Design review of a minibinder against a Chelativorans response regulator

The target was a response regulator from Chelativorans, possibly one domain of it: MNQVLVVADSPILRIVVARTLERIYLKPIPVRPDVAVTTLASRRPSTVIFDAATDDEFLDPLLAELSRLRRGSQEVLPRVLMIEEPDQEDLKPGFAGLVDARIAKPITPDTLQPVIERLIGR

The starting design was a 64-residue minibinder: RRSRRRSRRARRARREFLRQAKEALREIRRYERRNGGNPRTIAFYAEALKDFIREQLEEWRRLR

The two are predicted to dock like this:
């Protein structure tokens, strides 16, 4: 399965990430944060990309569910990519082992594609 | 009566789509300003948005 869940409030972020994923023959599932956990459960993507600026109300349950799924997987799936602001703050305690890769805004194909390919083992 | 409900849902969906497209355009303008006018980055964002809008307009045509 080449499905990638893309969680962001920003419409342009969802669009540009999705288009980059399509360029490398992955299937993006762009969603707003409020349906991220439900979509994660129903679609079972192998990769999740999320925007760290997402409101904690929606981010906390998502990260908790990702942690649960990864503990039940020998291959440590889903793989997790965090999108962050250029003036990045330190990662919140307790989630450092959950995030496999980080990428700063602005997102372009030149910056995102190599990070994704490394993340999924291409 | 069913037709009237479908029309209300369609209008709401169109308004929400237009709101999203407008916000995306504002974000492109912010990136243009922050990125110093890098034409490759701006063209990529503009092309992605154009394709998103085209796909939504085609969906609306099919839902008529």
């Amino acid at each position: 399965m080449n499905q990638v869940l893309v969680v962001a409030d920003s419409p342009i972020l969802r669009i540009v990430v999705a288009r980059t994923l399509e360029r490398i023959y992955l299937k993006p599932i762009p969603v707003r944060p409020d349906v991220a956990v439900t979509t994660l459960a129903s679609r079972r993507p192998s990769t999740v990309i999320f925007d760290a600026a997402t409101d904690d109300e929606f981010l906390d349950p998502l990260l908790a569910e990702l942690s649960r799924l990864r503990r039940g997987s020998q291959e440590v799936l889903p793989r997790v990519l965090m999108i962050e602001e250029p003036d990045q703050e330190d990662l919140k305690p307790g989630f450092a082992g959950l995030v496999d890769a980080r990428i700063a805004k602005p997102i372009t194909p030149d910056t995102l594609q190599p990070v994704i390919e490394r993340l999924i083992g291409r | 009566r069913r037709s009237r409900r479908r029309s209300r849902r369609a209008r709401r969906a169109r308004r929400e789509f237009l709101r999203q497209a407008k916000e995306a355009l504002r974000e492109i303008r912010r990136y243009e300003r922050r990125n110093g006018g890098n034409p490759r980055t701006i063209a990529f964002y503009a092309e992605a948005l154009k394709d998103f809008i085209r796909e939504q307009l085609e969906e609306w045509r099919r839902l008529r």

The site centred on a helical stretch of the target bearing nonpolar Pro11, Ile12, Leu13, Ile15 and Val16, alongside the segment from Pro106 to Pro109. Its polar residues included Asp9, Ser10, Arg14, Arg19, Arg32, Glu85 and Asp110. All structures and binding outcomes described here were computed, not measured.

Round 1. F44I exchanged an aromatic ring in the binder's second helix for a smaller, branched side chain. The starting design had no reliable placement on the target, so Phe44's contacts were unknown. The F44I mutant looked like an improvement in the prediction and became the running best. Ile44 rested against target Thr108 and Pro109, where its compact shape probably fitted better than the ring.

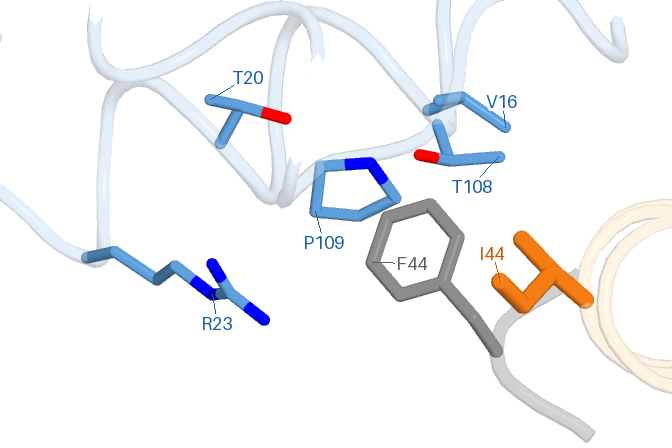
F44I with target Val16, Thr108 and Pro109, showing the old side chain in gray, the new in orange and target residues in blue. In every panel, a dashed line is a polar contact in that particular model; the text follows the consensus of the predictions, so the two can differ.

Round 2. E27R reversed a charge in the binder's first helix, and A48S added a hydroxyl in the second. Glu27 had hydrogen-bonded to target Ser10 and touched Ile12, while Ala48 lay against target Ile12 and Ile15. The computed verdict was a large loss, and the pair was dropped. No dependable binding arrangement emerged. Losing the hydrogen bond or placing a polar group against nonpolar residues could have been responsible.

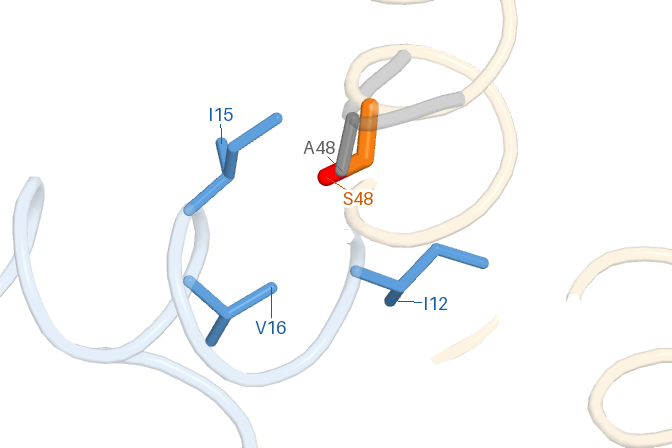
A48S with target Ile12, Ile15 and Val16.

Round 3. D51E lengthened an acidic side chain in the second helix, where Asp51 had formed a salt bridge with target Arg19. Due to D51E, the predicted interaction was reinforced, and the replacement was kept. Glu51 retained the bridge and also reached target Ile15, although binder Tyr31 lost contact with target Lys105. The extra methylene probably added nonpolar contact without sacrificing the charge pair.

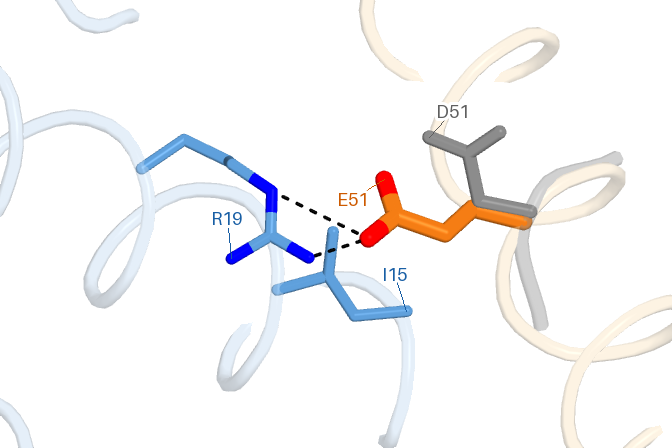
D51E with target Ile15 and Arg19.

Round 4. R19F and E27K changed two charges in the first helix. The binder's own Arg19 had paired with target Asp9, and Glu27 had hydrogen-bonded to target Ser10. With both introduced, predicted affinity fell sharply, and neither was retained. The variant could not be placed reliably. Phenylalanine cannot form a salt bridge and charged lysine cannot accept a hydrogen bond, so either may have contributed.

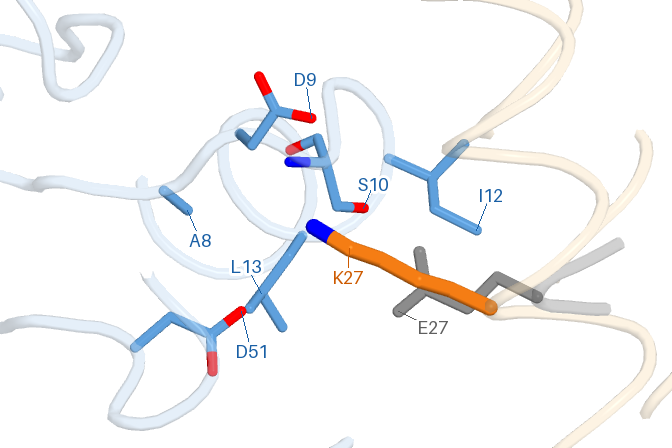
E27K with target Asp9, Ser10, Ile12 and Leu13.

Round 5. Y31L put leucine in place of the first-helix tyrosine that lay against target Pro106. The binder with Y31L was predicted to underperform the running best by a wide margin, so Tyr31 stayed. The complex became uncertain. Leucine's particular shape may have suited the proline poorly, but that contact alone did not explain so large a loss.

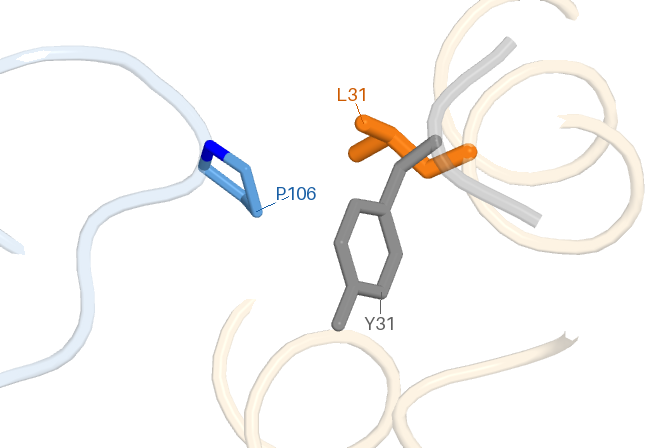
Y31L with target Pro106.

Round 6. Q20Y, E27D and Y45W spanned both helices. Binder Gln20 had touched target Pro11 and hydrogen-bonded to Arg14, while Glu27 bonded to target Ser10. Binder Tyr45 had nestled against target Ile12, Val16 and Ile107, with a hydrogen bond to the Ile107 backbone. The modelled interaction suffered badly, and the variant was set aside. It gave no trustworthy contacts. Tryptophan is bulkier than tyrosine and lacks its hydroxyl, a plausible problem that could not be separated from the other replacements.

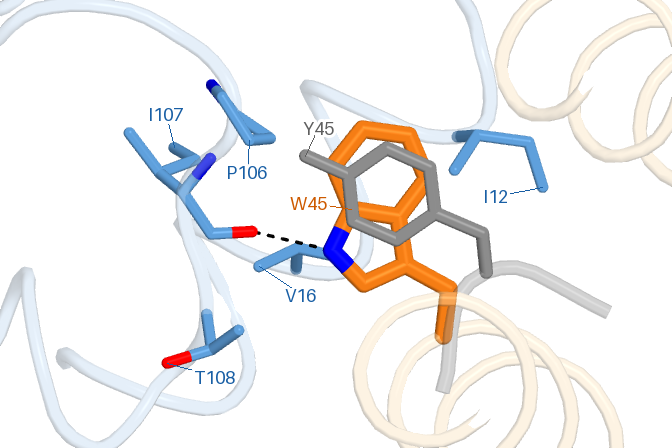
Y45W with target Ile12, Val16 and Ile107.

Round 7. E27D shortened the acid that reached target Ser10, and Y45A removed the ring that met target Ile12, Val16 and Ile107. Honestly, the mutant looked like a long step backward in the prediction, and it was discarded. No clear placement remained. Alanine probably left a gap and forfeited the bond to the target backbone, while aspartate may have fallen short of Ser10.

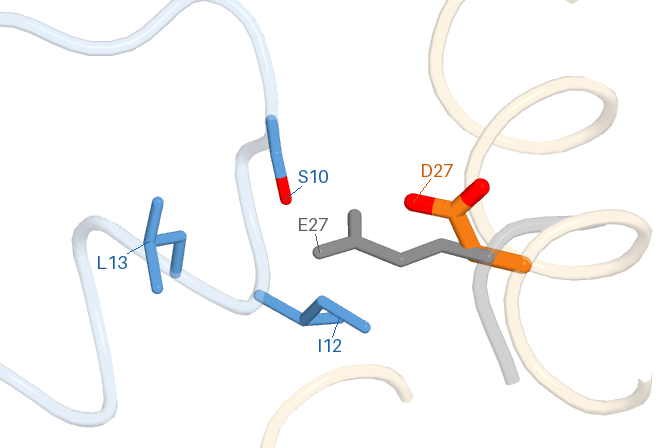
E27D with target Ser10, Ile12 and Leu13.

Round 8. A24I, A48R and E55R enlarged two alanines and reversed a charge. First-helix Ala24 had touched target Ile12, Ala48 had touched target Ile12 and Ile15, and second-helix Glu55 had no consistent partner. The computed verdict was a heavy loss, leaving the running best unchanged. The binding geometry was unresolved. Crowding around Ile12 was one possible cause, and added positive charge near target Arg19 another.

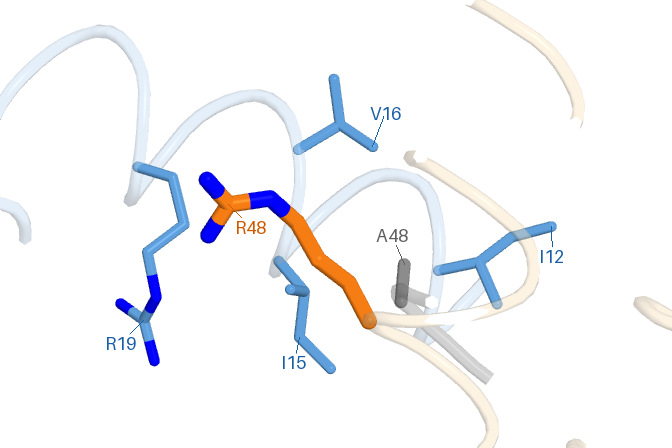
A48R with target Ile12, Ile15, Val16 and Arg19.

Round 9. E27M replaced the acid bonded to target Ser10, and F52W enlarged the second-helix ring resting on target Pro11. Due to this pair, the predicted interaction was undermined, and neither was kept. Met27 touched target Ile12, Trp52 still met Pro11, and binder Arg30 gained a salt bridge with target Glu85. These contacts may not have repaid the missing hydrogen bond, though the larger ring could also have cost something.

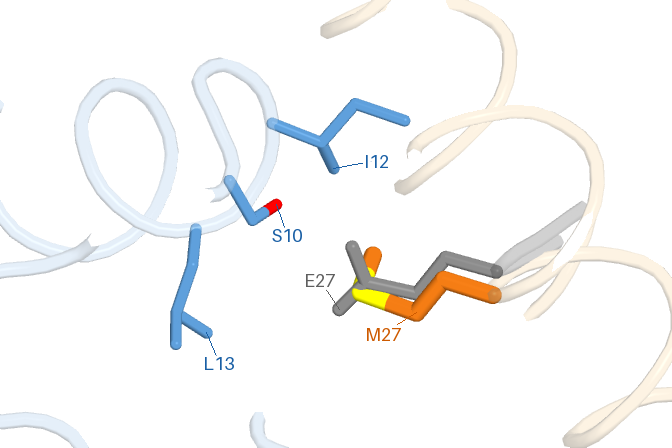
E27M with target Ser10, Ile12 and Leu13.

Round 10. E27L, I28M and E51R altered three interface residues. Glu27 had bonded to target Ser10, its neighbour Ile28 had touched target Ile12, and Glu51 had met target Ile15 and Arg19. With these introduced, expected affinity fell steeply, and all were dropped. No credible complex was obtained. Arg51 probably repelled target Arg19, but the lost hydrogen bond or altered packing could also have mattered.

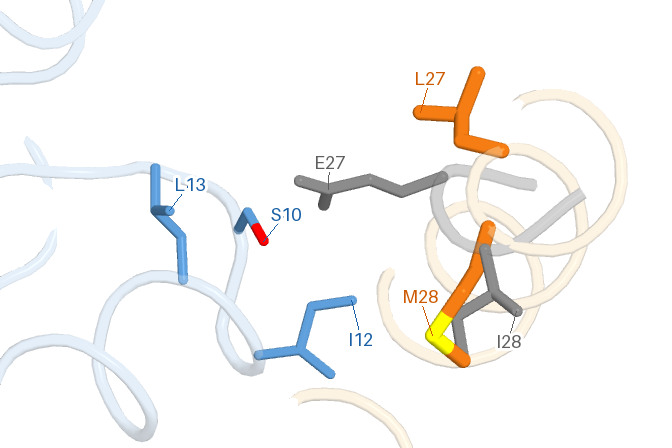
E27L and I28M with target Ser10, Ile12 and Leu13.

Round 11. A48V added two methyl groups to the residue facing target Ile12 and Ile15. The binder with A48V greatly underperformed the running best in the prediction, so alanine stayed. The variant had no reliable position on the target. Because this replacement came alone, it suggested that the helices approached too closely here for even a modestly larger nonpolar side chain.

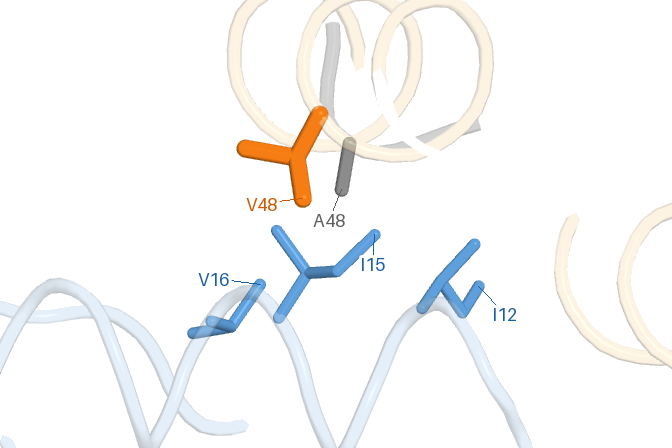
A48V with target Ile12, Ile15 and Val16.

Round 12. A48H put a polar ring where alanine's methyl had met target Ile12 and Ile15. The computed interaction suffered severely, and histidine was rejected. Its contacts could not be established. As with valine, lack of room was the likely reason, perhaps compounded by burying polar atoms.

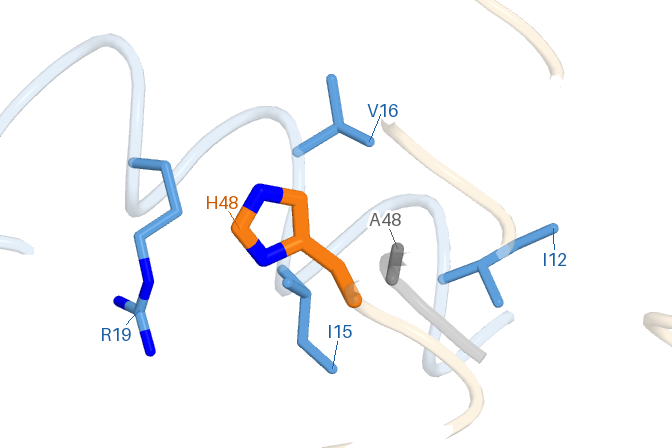
A48H with target Ile12, Ile15, Val16 and Arg19.

Round 13. Y31K, A48Y and E51R introduced two positive charges and a large ring. Tyr31 had contacted target Pro106, Ala48 the target's Ile12 and Ile15, and Glu51 the target's Ile15 and Arg19. The modelled mutant looked like a major step backward and was not carried forward. No convincing arrangement appeared. Lost proline packing, crowding at position 48 and charge repulsion were all plausible causes.

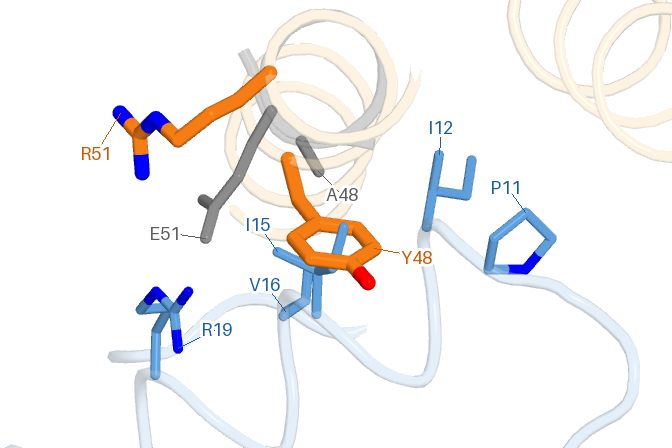
A48Y and E51R with target Ile12, Ile15 and Arg19.

Round 14. E16D and A21V both lay in the first helix. Glu16 had leaned on target Arg32 and formed a salt bridge with it, while Ala21 had no lasting target contact. The computed verdict was a gain, and both joined the running best. Asp16 kept the bridge, and Val21 remained off the interface. Binder Tyr31 regained contact with target Lys105, while binder Gln20 lost its contact with target Pro11. The helix may have settled a little differently, but neither replacement could be credited alone.

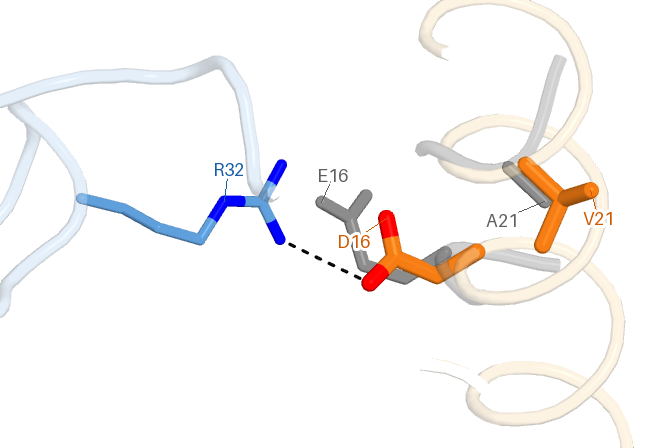
E16D and A21V with target Arg32.

Round 15. R40I, A48N and E51A changed the second helix. Arg40 had no regular target partner, Ala48 sat against target Ile12 and Ile15, and Glu51 touched target Ile15 and paired with Arg19. Due to these replacements, the predicted interaction was badly undermined, and none was retained. The binder's placement became uncertain. Asparagine was probably too large and polar for position 48, and Ala51 could not supply the salt bridge.

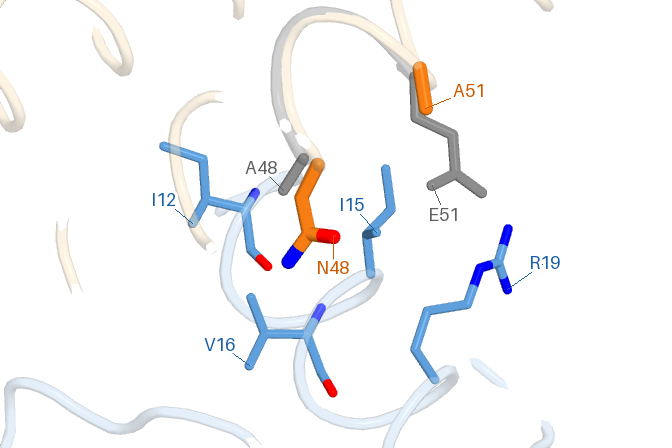
A48N and E51A with target Ile12, Ile15 and Arg19.

Round 16. A24S, Y31I and I42V came together. Ala24 had touched target Ile12, Tyr31 had lain against target Lys105 and Pro106, and second-helix Ile42 had no persistent target contact. With these introduced, predicted affinity rose, and the variant became the running best. Ser24 still met Ile12, Ile31 kept only Pro106, and Val42 stayed off the interface. Binder Glu27 and Leu49 gained contact with target Ile12, and binder Ile44 with target Val16, while binder Tyr45 lost contact with target Pro106. Closer seating on the nonpolar patch may have explained the gain. Why isoleucine was tolerated at position 31 when leucine was not remained unclear, since either its shape or the accompanying replacements could have mattered.

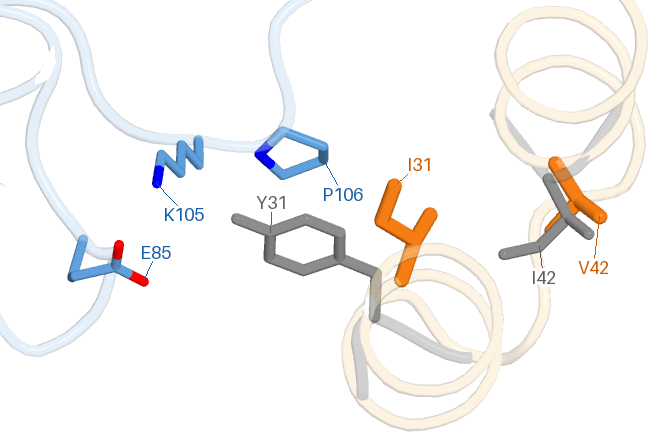
Y31I and I42V with target Glu85, Lys105 and Pro106.

Round 17. S7G removed a side chain early in the first helix, where Ser7 had made no sustained target contact. The binder with S7G roughly matched the running best in predicted binding and was not adopted. Gly7 also lacked a partner, so the position probably lay too far from the site to matter.

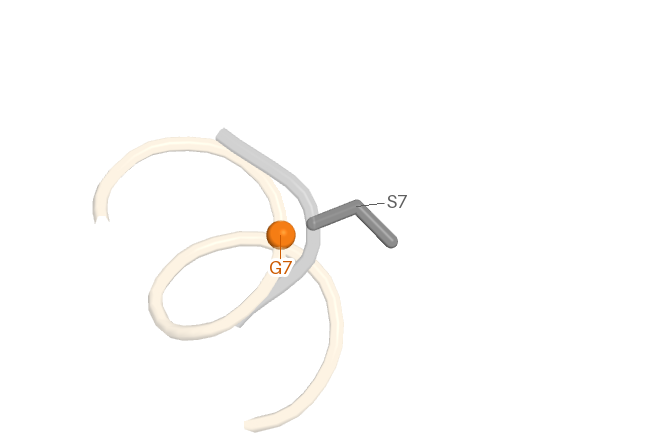
S7G, with no target residue close enough to draw.

The best design came from round 16 and carried F44I, D51E, E16D, A21V, A24S, Y31I and I42V. It was predicted to bind far better than the start, with a confidently modelled interface.

Its sequence was: RRSRRRSRRARRARRDFLRQVKESLREIRRIERRNGGNPRTVAIYAEALKEFIREQLEEWRRLR

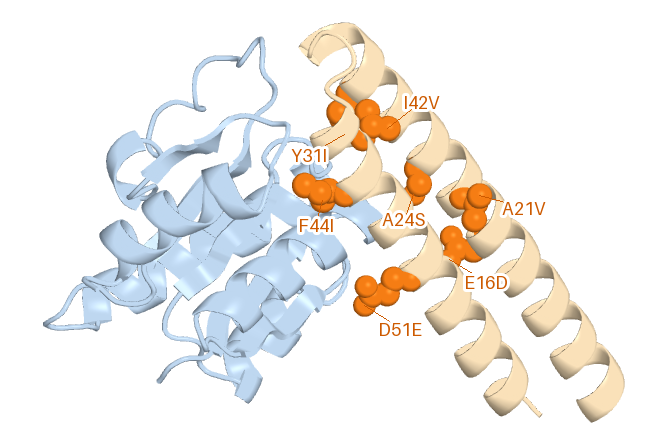
The final complex, with the target pale blue, the binder pale orange and side chains that differ from the start as orange spheres.

The predictions favored a close nonpolar fit around target Ile12, supplied by binder Ser24, Glu27, Ile28, Tyr45, Ala48 and Leu49. Single replacements gave the clearest preferences: alanine over valine or histidine at 48, isoleucine over phenylalanine at 44 beside target Thr108 and Pro109, and glutamate over aspartate at 51 facing target Ile15 and Arg19. The predictions also favored keeping Glu27 for its hydrogen bond to target Ser10 and Tyr45 for its bond to the target Ile107 backbone, though neither was changed alone. Against target Pro106, position 31 accommodated tyrosine or, with other replacements, isoleucine.

Around that core, the favored design laid Phe52 on target Pro11 and paired opposite charges: Asp16 with target Arg32, Arg34 with target Glu85, Arg40 with target Asp110, and Glu55 with target Arg19. Like charges remained close between binder Arg19 and target Arg32, and between binder Glu23 and target Asp9. The predictions disfavored leucine at 31 and every variant that enlarged Ala48, replaced Glu27 or Tyr45, or removed the negative charge at 51.